# Nanobody mutations at the helical face of an HPt domain

The target is a bacterial HPt domain-containing protein: MIMNLKDCYTKFGGDFDEVLGRLRREQTVQKFVYKFLDDKSFLLFEASMEDKNYEEALRAVHTLKGVCQNLSFTRLFKSSSLVTKALKENDWNKAVDMMPQLSKDYYETINAIEELNNSKEE

The starting binder is a nanobody: QVQLVESGGGMVQPGGSLRLSCAASGFIENFPSLSWVRRAPGKGPEWVSTIRNIGDTTNYADSVKGRFTISRDNAKNTLYLQMNSLKPEDTALYYCAALKYGEPGYHWGQGTQVTVSS

Computed backbone of the complex, before any changes:
Amino acid sequence: MIMNLKDCYTKFGGDFDEVLGRLRREQTVQKFVYKFLDDKSFLLFEASMEDKNYEEALRAVHTLKGVCQNLSFTRLFKSSSLVTKALKENDWNKAVDMMPQLSKDYYETINAIEELNNSKEE
Amino acid sequence: QVQLVESGGGMVQPGGSLRLSCAASGFIENFPSLSWVRRAPGKGPEWVSTIRNIGDTTNYADSVKGRFTISRDNAKNTLYLQMNSLKPEDTALYYCAALKYGEPGYHWGQGTQVTVSS
């Protein structure tokens, strides 16, 4: 059961001390972490990869990577960075091969945040 | 296996309205998020709107705010998109997408066409 932000970060493999140091206040961190539930970049990345629109896929996953860096979502940052690099190098087969890990990391991040949100709101 | 089927598209004049539906084969309250994405000719996919299960929180792309309303009816297992004040720029194939528990990745419908022209 996730009862606080630190536990949430542990579950999805983030660095809570790093983001707290950057944003200063836990309430600020919490606000942006919950705002991540509104993230559309992964949805657009999936849609773009399905279309084989690699320019838009790169733009979307690069946006996701930036958000993860800012929020210290370290595990998701690493997997999104690998896909970003593959697409920048036009290695589309490599990007496709890396999608399952990226999807897993994204899913685990969303679920942990939703579990925290549910425990606070209900 | 979740199945998503969109309907309600069609041809409409600028300024008109349409309501899109996305029927799900399972209980939609068990999906953490439900979204509409559109694909216009010559453009990449564009996120339109999301409704989340927790808190019924809704969010919209700037291009549709004030004109479109996302909603759901759990009893009917259906996601809706009410589209008002339609513009030619809204012409697109509209898809519903659901975040699925148990597997990474979104589940997608096949889309319904909306055409806004004089």

The site is almost entirely helical. In the starting design, binder framework residues V37, P45, W47 and W108 cover the target's largely nonpolar patch around L43, L44 and A47, while binder R39 pairs with target D51. CDR2 reaches target D38 and E114, and CDR3 meets target F42, E46, S103 and Y107. Numbering is sequential along each chain, without an antibody scheme.

All structures and binding effects described here are computed rather than measured. Each candidate is made from, and compared with, the incumbent, the best design so far.

## P to L at position 104, Y to D at position 106

This pair ranks far lower than the starting design. Binder P104 originally rests against target S103, and binder Y106 against target F42, L43 and E46. The candidate cannot be placed reliably. Putting an acid near E46 could be costly, but neither mutation is tested alone.

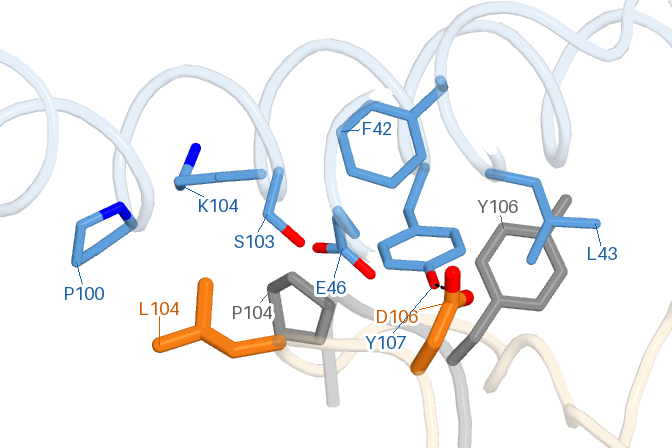
P to L at position 104 and Y to D at position 106 (old side chains gray, new orange), with target residues including F42, L43, E46 and S103 (blue). The close-ups each come from a single predicted structure, whose polar contacts are dashed; only those that persist from model to model count as bonds in the text.

## I to R at position 54

Predicted affinity increases with R54, which is carried forward. Isoleucine lies against target E114 and N118, whereas arginine only grazes target E121. The benefit may come from a positive charge beside this acidic stretch.

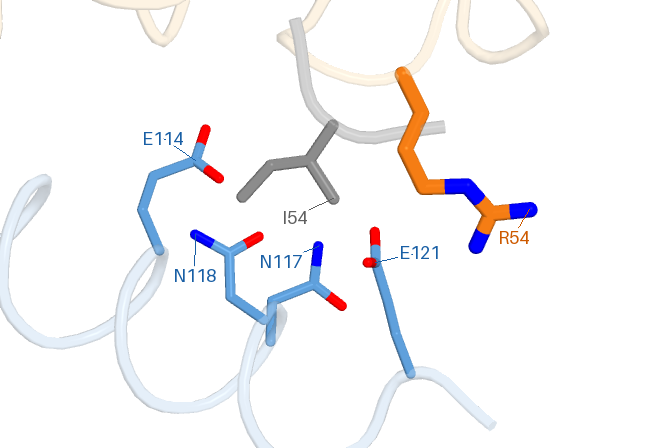
I to R at position 54, with target E114, N117, N118 and E121.

## L to Y at position 99

The Y99 candidate is predicted to bind worse and is set aside. Both side chains contact target I110. Binder Y101 gains contact with target N111 while binder P104 loses target S103, suggesting that CDR3 shifts unfavorably around the ring in this background.

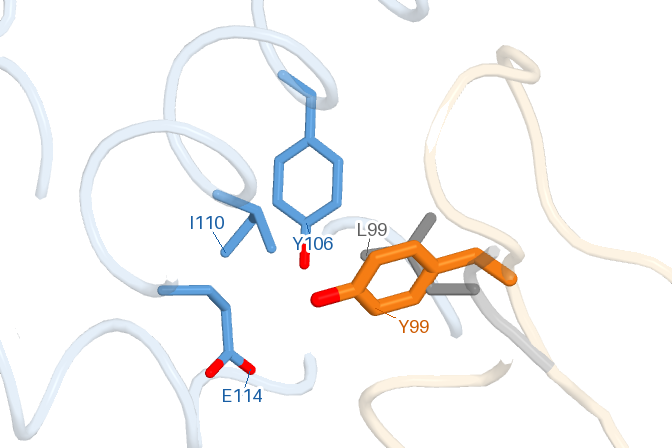
L to Y at position 99, with target Y106, I110 and E114.

## R to F at position 52, T to H at position 57

Together these mutations make predicted binding much weaker. Binder F52 keeps arginine's contact with target L37, neither residue at 57 engages the target steadily, and binder P104 gains target K104. Losing a positive charge near target D38 may matter, though the two effects cannot be separated.

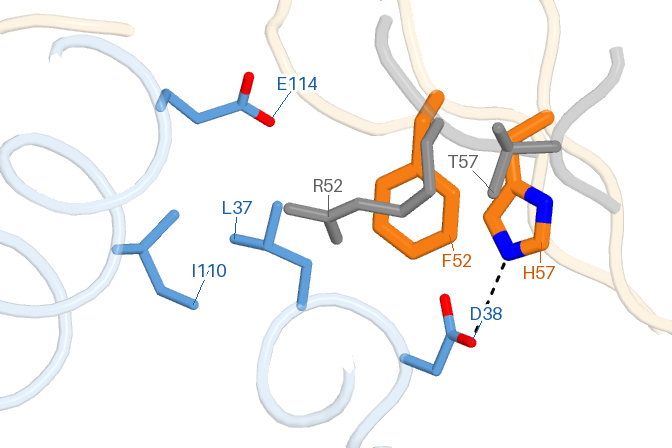
R to F at position 52 and T to H at position 57, with target L37, D38, I110 and E114.

## P to F at position 32

With F32, the candidate ranks higher and becomes the incumbent. Proline at this CDR1 position meets only target E114; phenylalanine also reaches target I110. Covering that nonpolar side chain with a ring plausibly explains the gain.

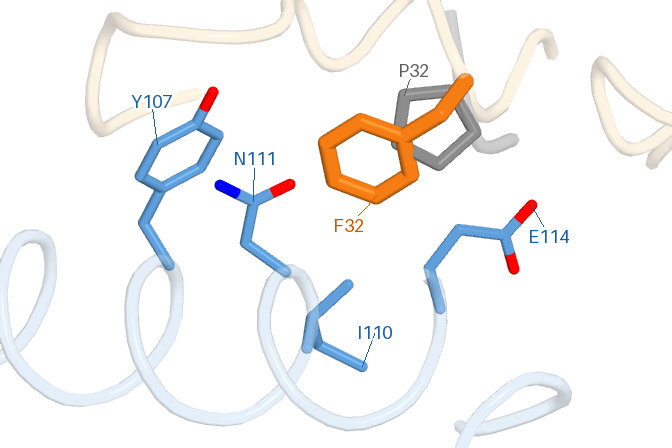
P to F at position 32, with target Y107, I110, N111 and E114.

## S to F at position 35

Predicted binding is reduced, so S35 stays. This CDR1 serine just brushes target L43, while phenylalanine presses against it. Binder V37, Y106 and W108 already surround that leucine, so another ring may crowd them.

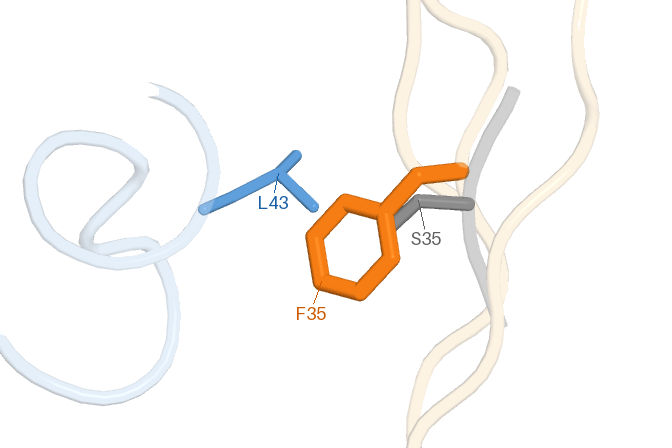
S to F at position 35, with target L43.

## F to P at position 32, R to S at position 52

Predicted affinity decreases sharply for this pair. In the incumbent, binder F32 covers target I110 and E114, while binder R52 contacts target L37 and forms a salt bridge with D38. The candidate has no dependable binding geometry. Restoring proline undoes the earlier gain, and the size of the drop suggests that losing arginine adds a cost.

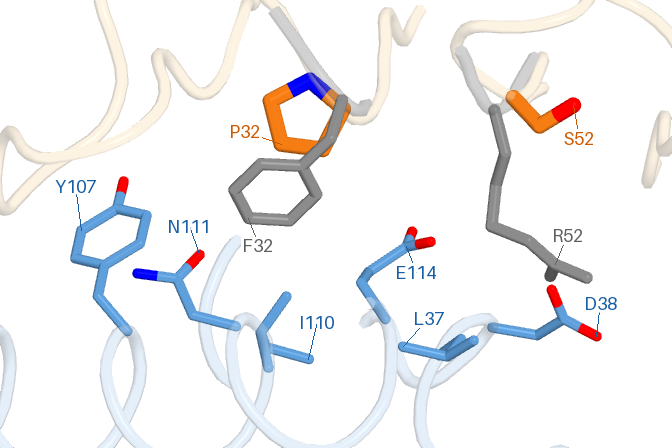
F to P at position 32 and R to S at position 52, with target residues including L37, D38, I110 and E114.

## S to T at position 35, N to H at position 59

This combination is predicted to bind far worse. Binder T35 meets target L43 more fully than serine does, and H59 in CDR2 keeps asparagine's hydrogen bond to target D38 while adding close contact. These contacts do not explain the loss or show which mutation causes it.

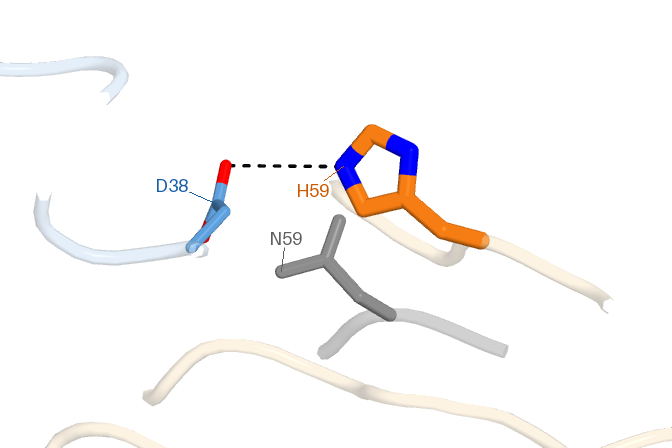
N to H at position 59, with target D38.

## L to D at position 99

The D99 candidate ranks far lower. Leucine lightly touches target Y106 in the incumbent, and aspartate lies against target Y107 instead. A carboxylate is costly to strip of water, and these aromatic neighbors probably offer little compensation.

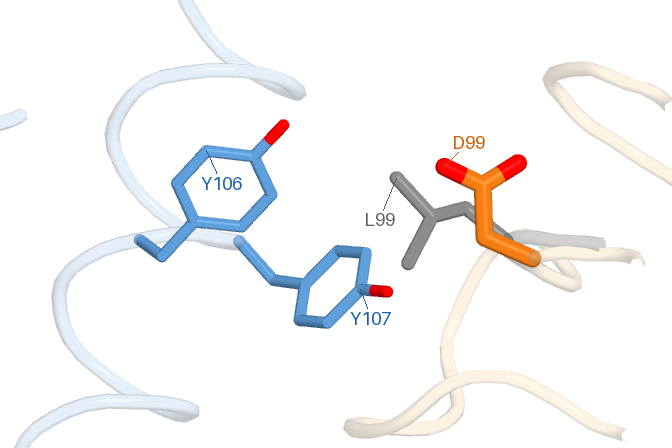
L to D at position 99, with target Y106 and Y107.

## A to M at position 97

Methionine greatly reduces predicted binding. Binder A97, at the base of CDR3, makes glancing contact with target L43, and the mutant yields no trustworthy complex. There may be too little room for a long side chain.

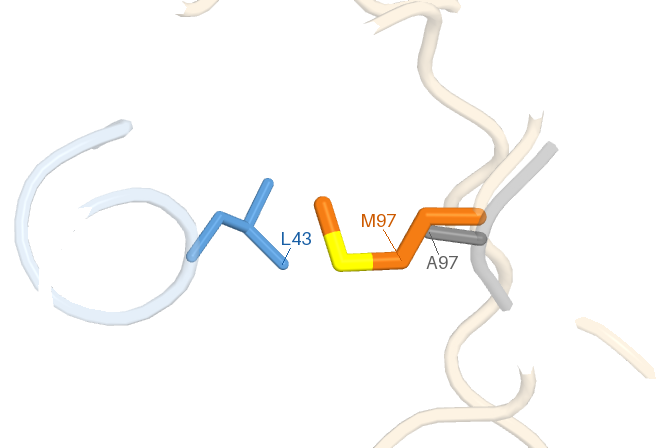
A to M at position 97, with target L43.

## L to E at position 99

Predicted binding is much weaker with E99. Glutamate trades leucine's faint contact with target Y106 for contact with target Y107, and binder Y106 no longer rests against target E46. The similar results for both acids implicate charge more than length.

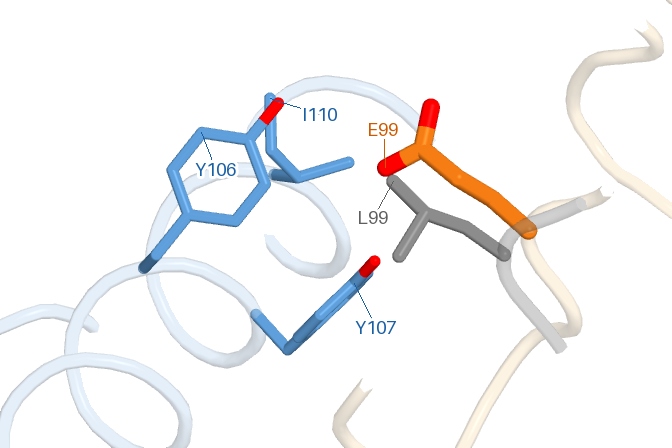
L to E at position 99, with target Y106, Y107 and I110.

## K to Y at position 100

Predicted binding is essentially unchanged, and the incumbent keeps K100. Either side chain at this CDR3 position only skims target Y107, which may explain the tolerance. Binder F32 gains contact with target L37, without evident benefit.

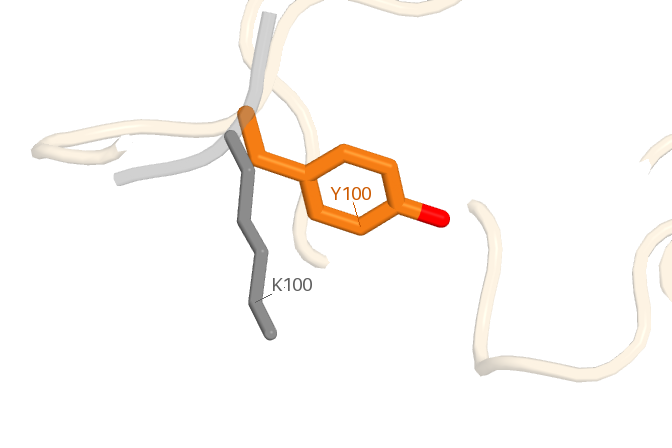
K to Y at position 100 of the binder.

## Y to V at position 106

Valine here is predicted to bind far worse. It still contacts target F42, L43 and E46, but the hydrogen bond from this binder residue's backbone to E46 disappears. Tyrosine probably both fills the surface better and holds the CDR3 backbone in place.

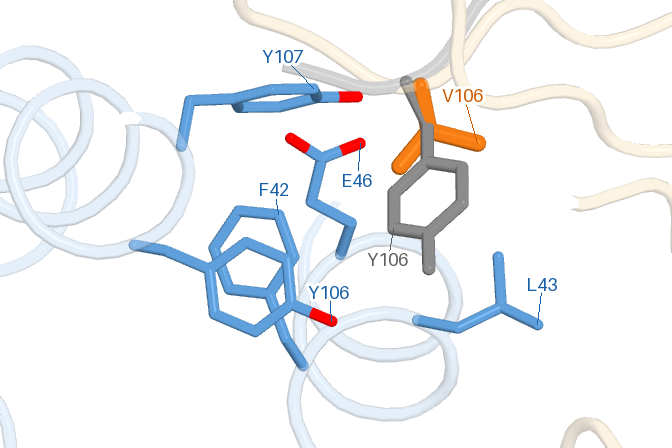
Y to V at binder position 106, with target F42, L43, E46, Y106 and Y107.

## G to L at position 105

Predicted affinity decreases steeply with L105. The backbone of binder G105 hydrogen-bonds to target S103; leucine loses that bond and makes only marginal contact with target E46 and S103. Glycine may permit a CDR3 conformation that leucine cannot adopt.

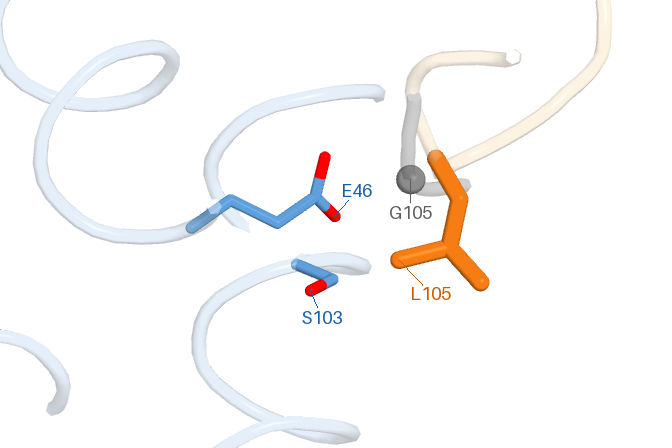
G to L at position 105, with target E46 and S103.

## L to Y at position 99, alongside F32

Predicted binding is improved, and Y99 joins the incumbent. Where leucine only grazes target Y106, tyrosine lies against target Y106 and Y107, and binder F32 gains target L37. The earlier Y99 candidate differs only in having P32, so the mutation's value depends on position 32. Perhaps F32, by covering target I110, steers the ring toward the target's tyrosines.

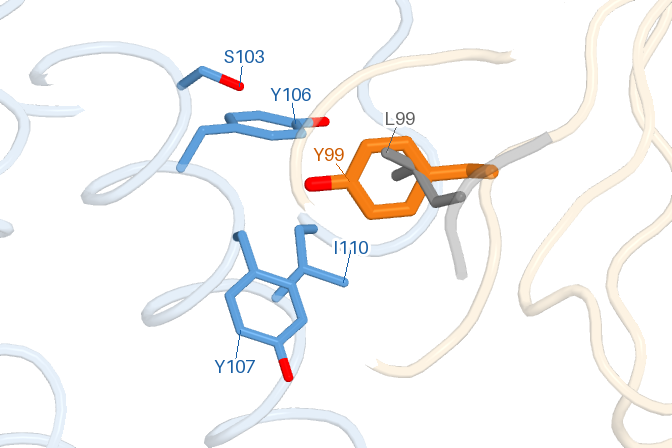
L to Y at position 99, with target S103, Y106, Y107 and I110.

## N to L at position 53, K to I at position 100

This candidate ranks higher, and both mutations are kept. Position 53 in CDR2 has no stable target contact before or after. Binder I100 brushes target Y107, which lysine does not steadily reach in this incumbent, and binder P104 gains target K104. The effect may be indirect, through loop shape, and cannot be assigned to either mutation.

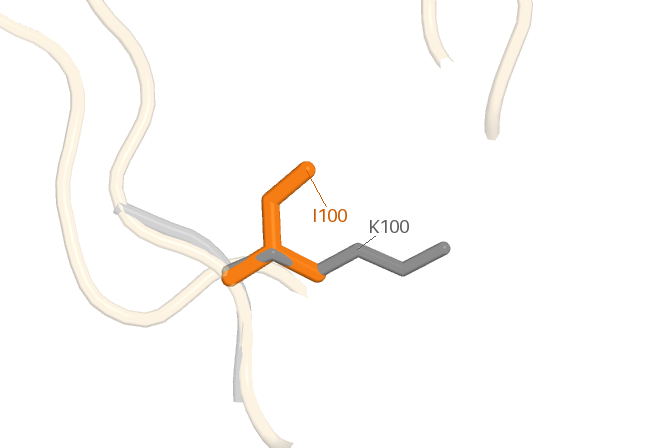
K to I at position 100 of the binder.

## D to G at position 56, N to R at position 59

Predicted binding is stronger, and both CDR2 mutations are retained. Binder R59 replaces asparagine's hydrogen bond to target D38 with close contact and a salt bridge; position 56 makes no lasting contact either way. Binder Y99 gains a hydrogen bond to the backbone of target Y107, and binder W108 another to target E46. Meanwhile, binder Y101 loses target E114, and binder G105 its bond to target S103. A more positive loop plausibly suits this acidic surface, but neither mutation is isolated.

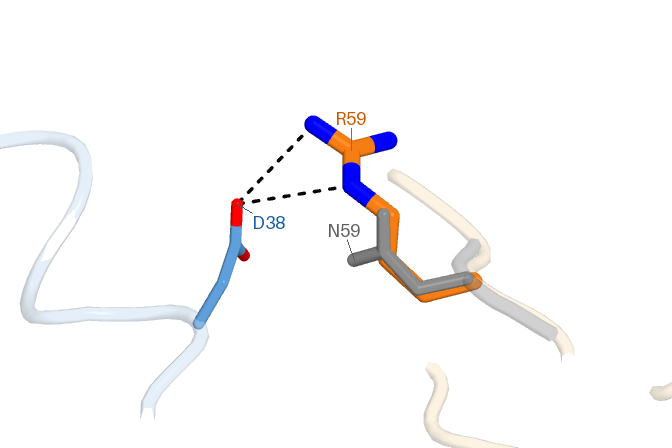
N to R at position 59, with target D38.

## The resulting design

This last candidate is the best overall, ranking far higher than the start, and its interface is predicted with confidence.

Its sequence is: QVQLVESGGGMVQPGGSLRLSCAASGFIENFFSLSWVRRAPGKGPEWVSTIRLRGGTTRYADSVKGRFTISRDNAKNTLYLQMNSLKPEDTALYYCAAYIYGEPGYHWGQGTQVTVSS

It differs from the start by F32, L53, R54, G56, R59, Y99 and I100.

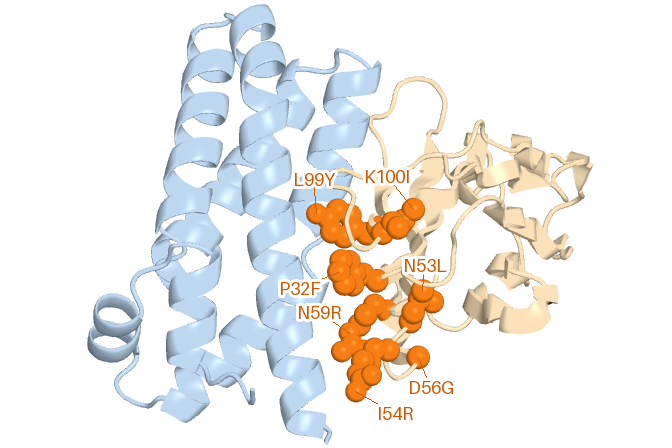
The final complex, with the target pale blue, the binder pale orange and side chains that differ from the start as orange spheres.

## What this target wants from a binder

The predictions favor a nonpolar and aromatic center. Binder V37, P45, W47, Y106 and W108 cover the helix bearing target L43, with tyrosine strongly preferred to valine at 106. Binder F32 and Y99 cover the region around target Y107 and I110, although Y99 helps only with F32 present. Binder P104 and the backbone of G102 also engage that helix.

Around this center, the predictions favor positive side chains facing acids: binder R39, R54 and R59 form modelled salt bridges with target D51, E121 and D38, respectively. Binder R52, beside target L37, also appears worth keeping, though it is only replaced in paired mutations.

They disfavor acids at binder position 99, bulk in place of the small S35 and A97, and leucine in place of G105. Added contact alone is a poor guide to predicted affinity, since a side chain must also suit the available space and its neighbors in the binder.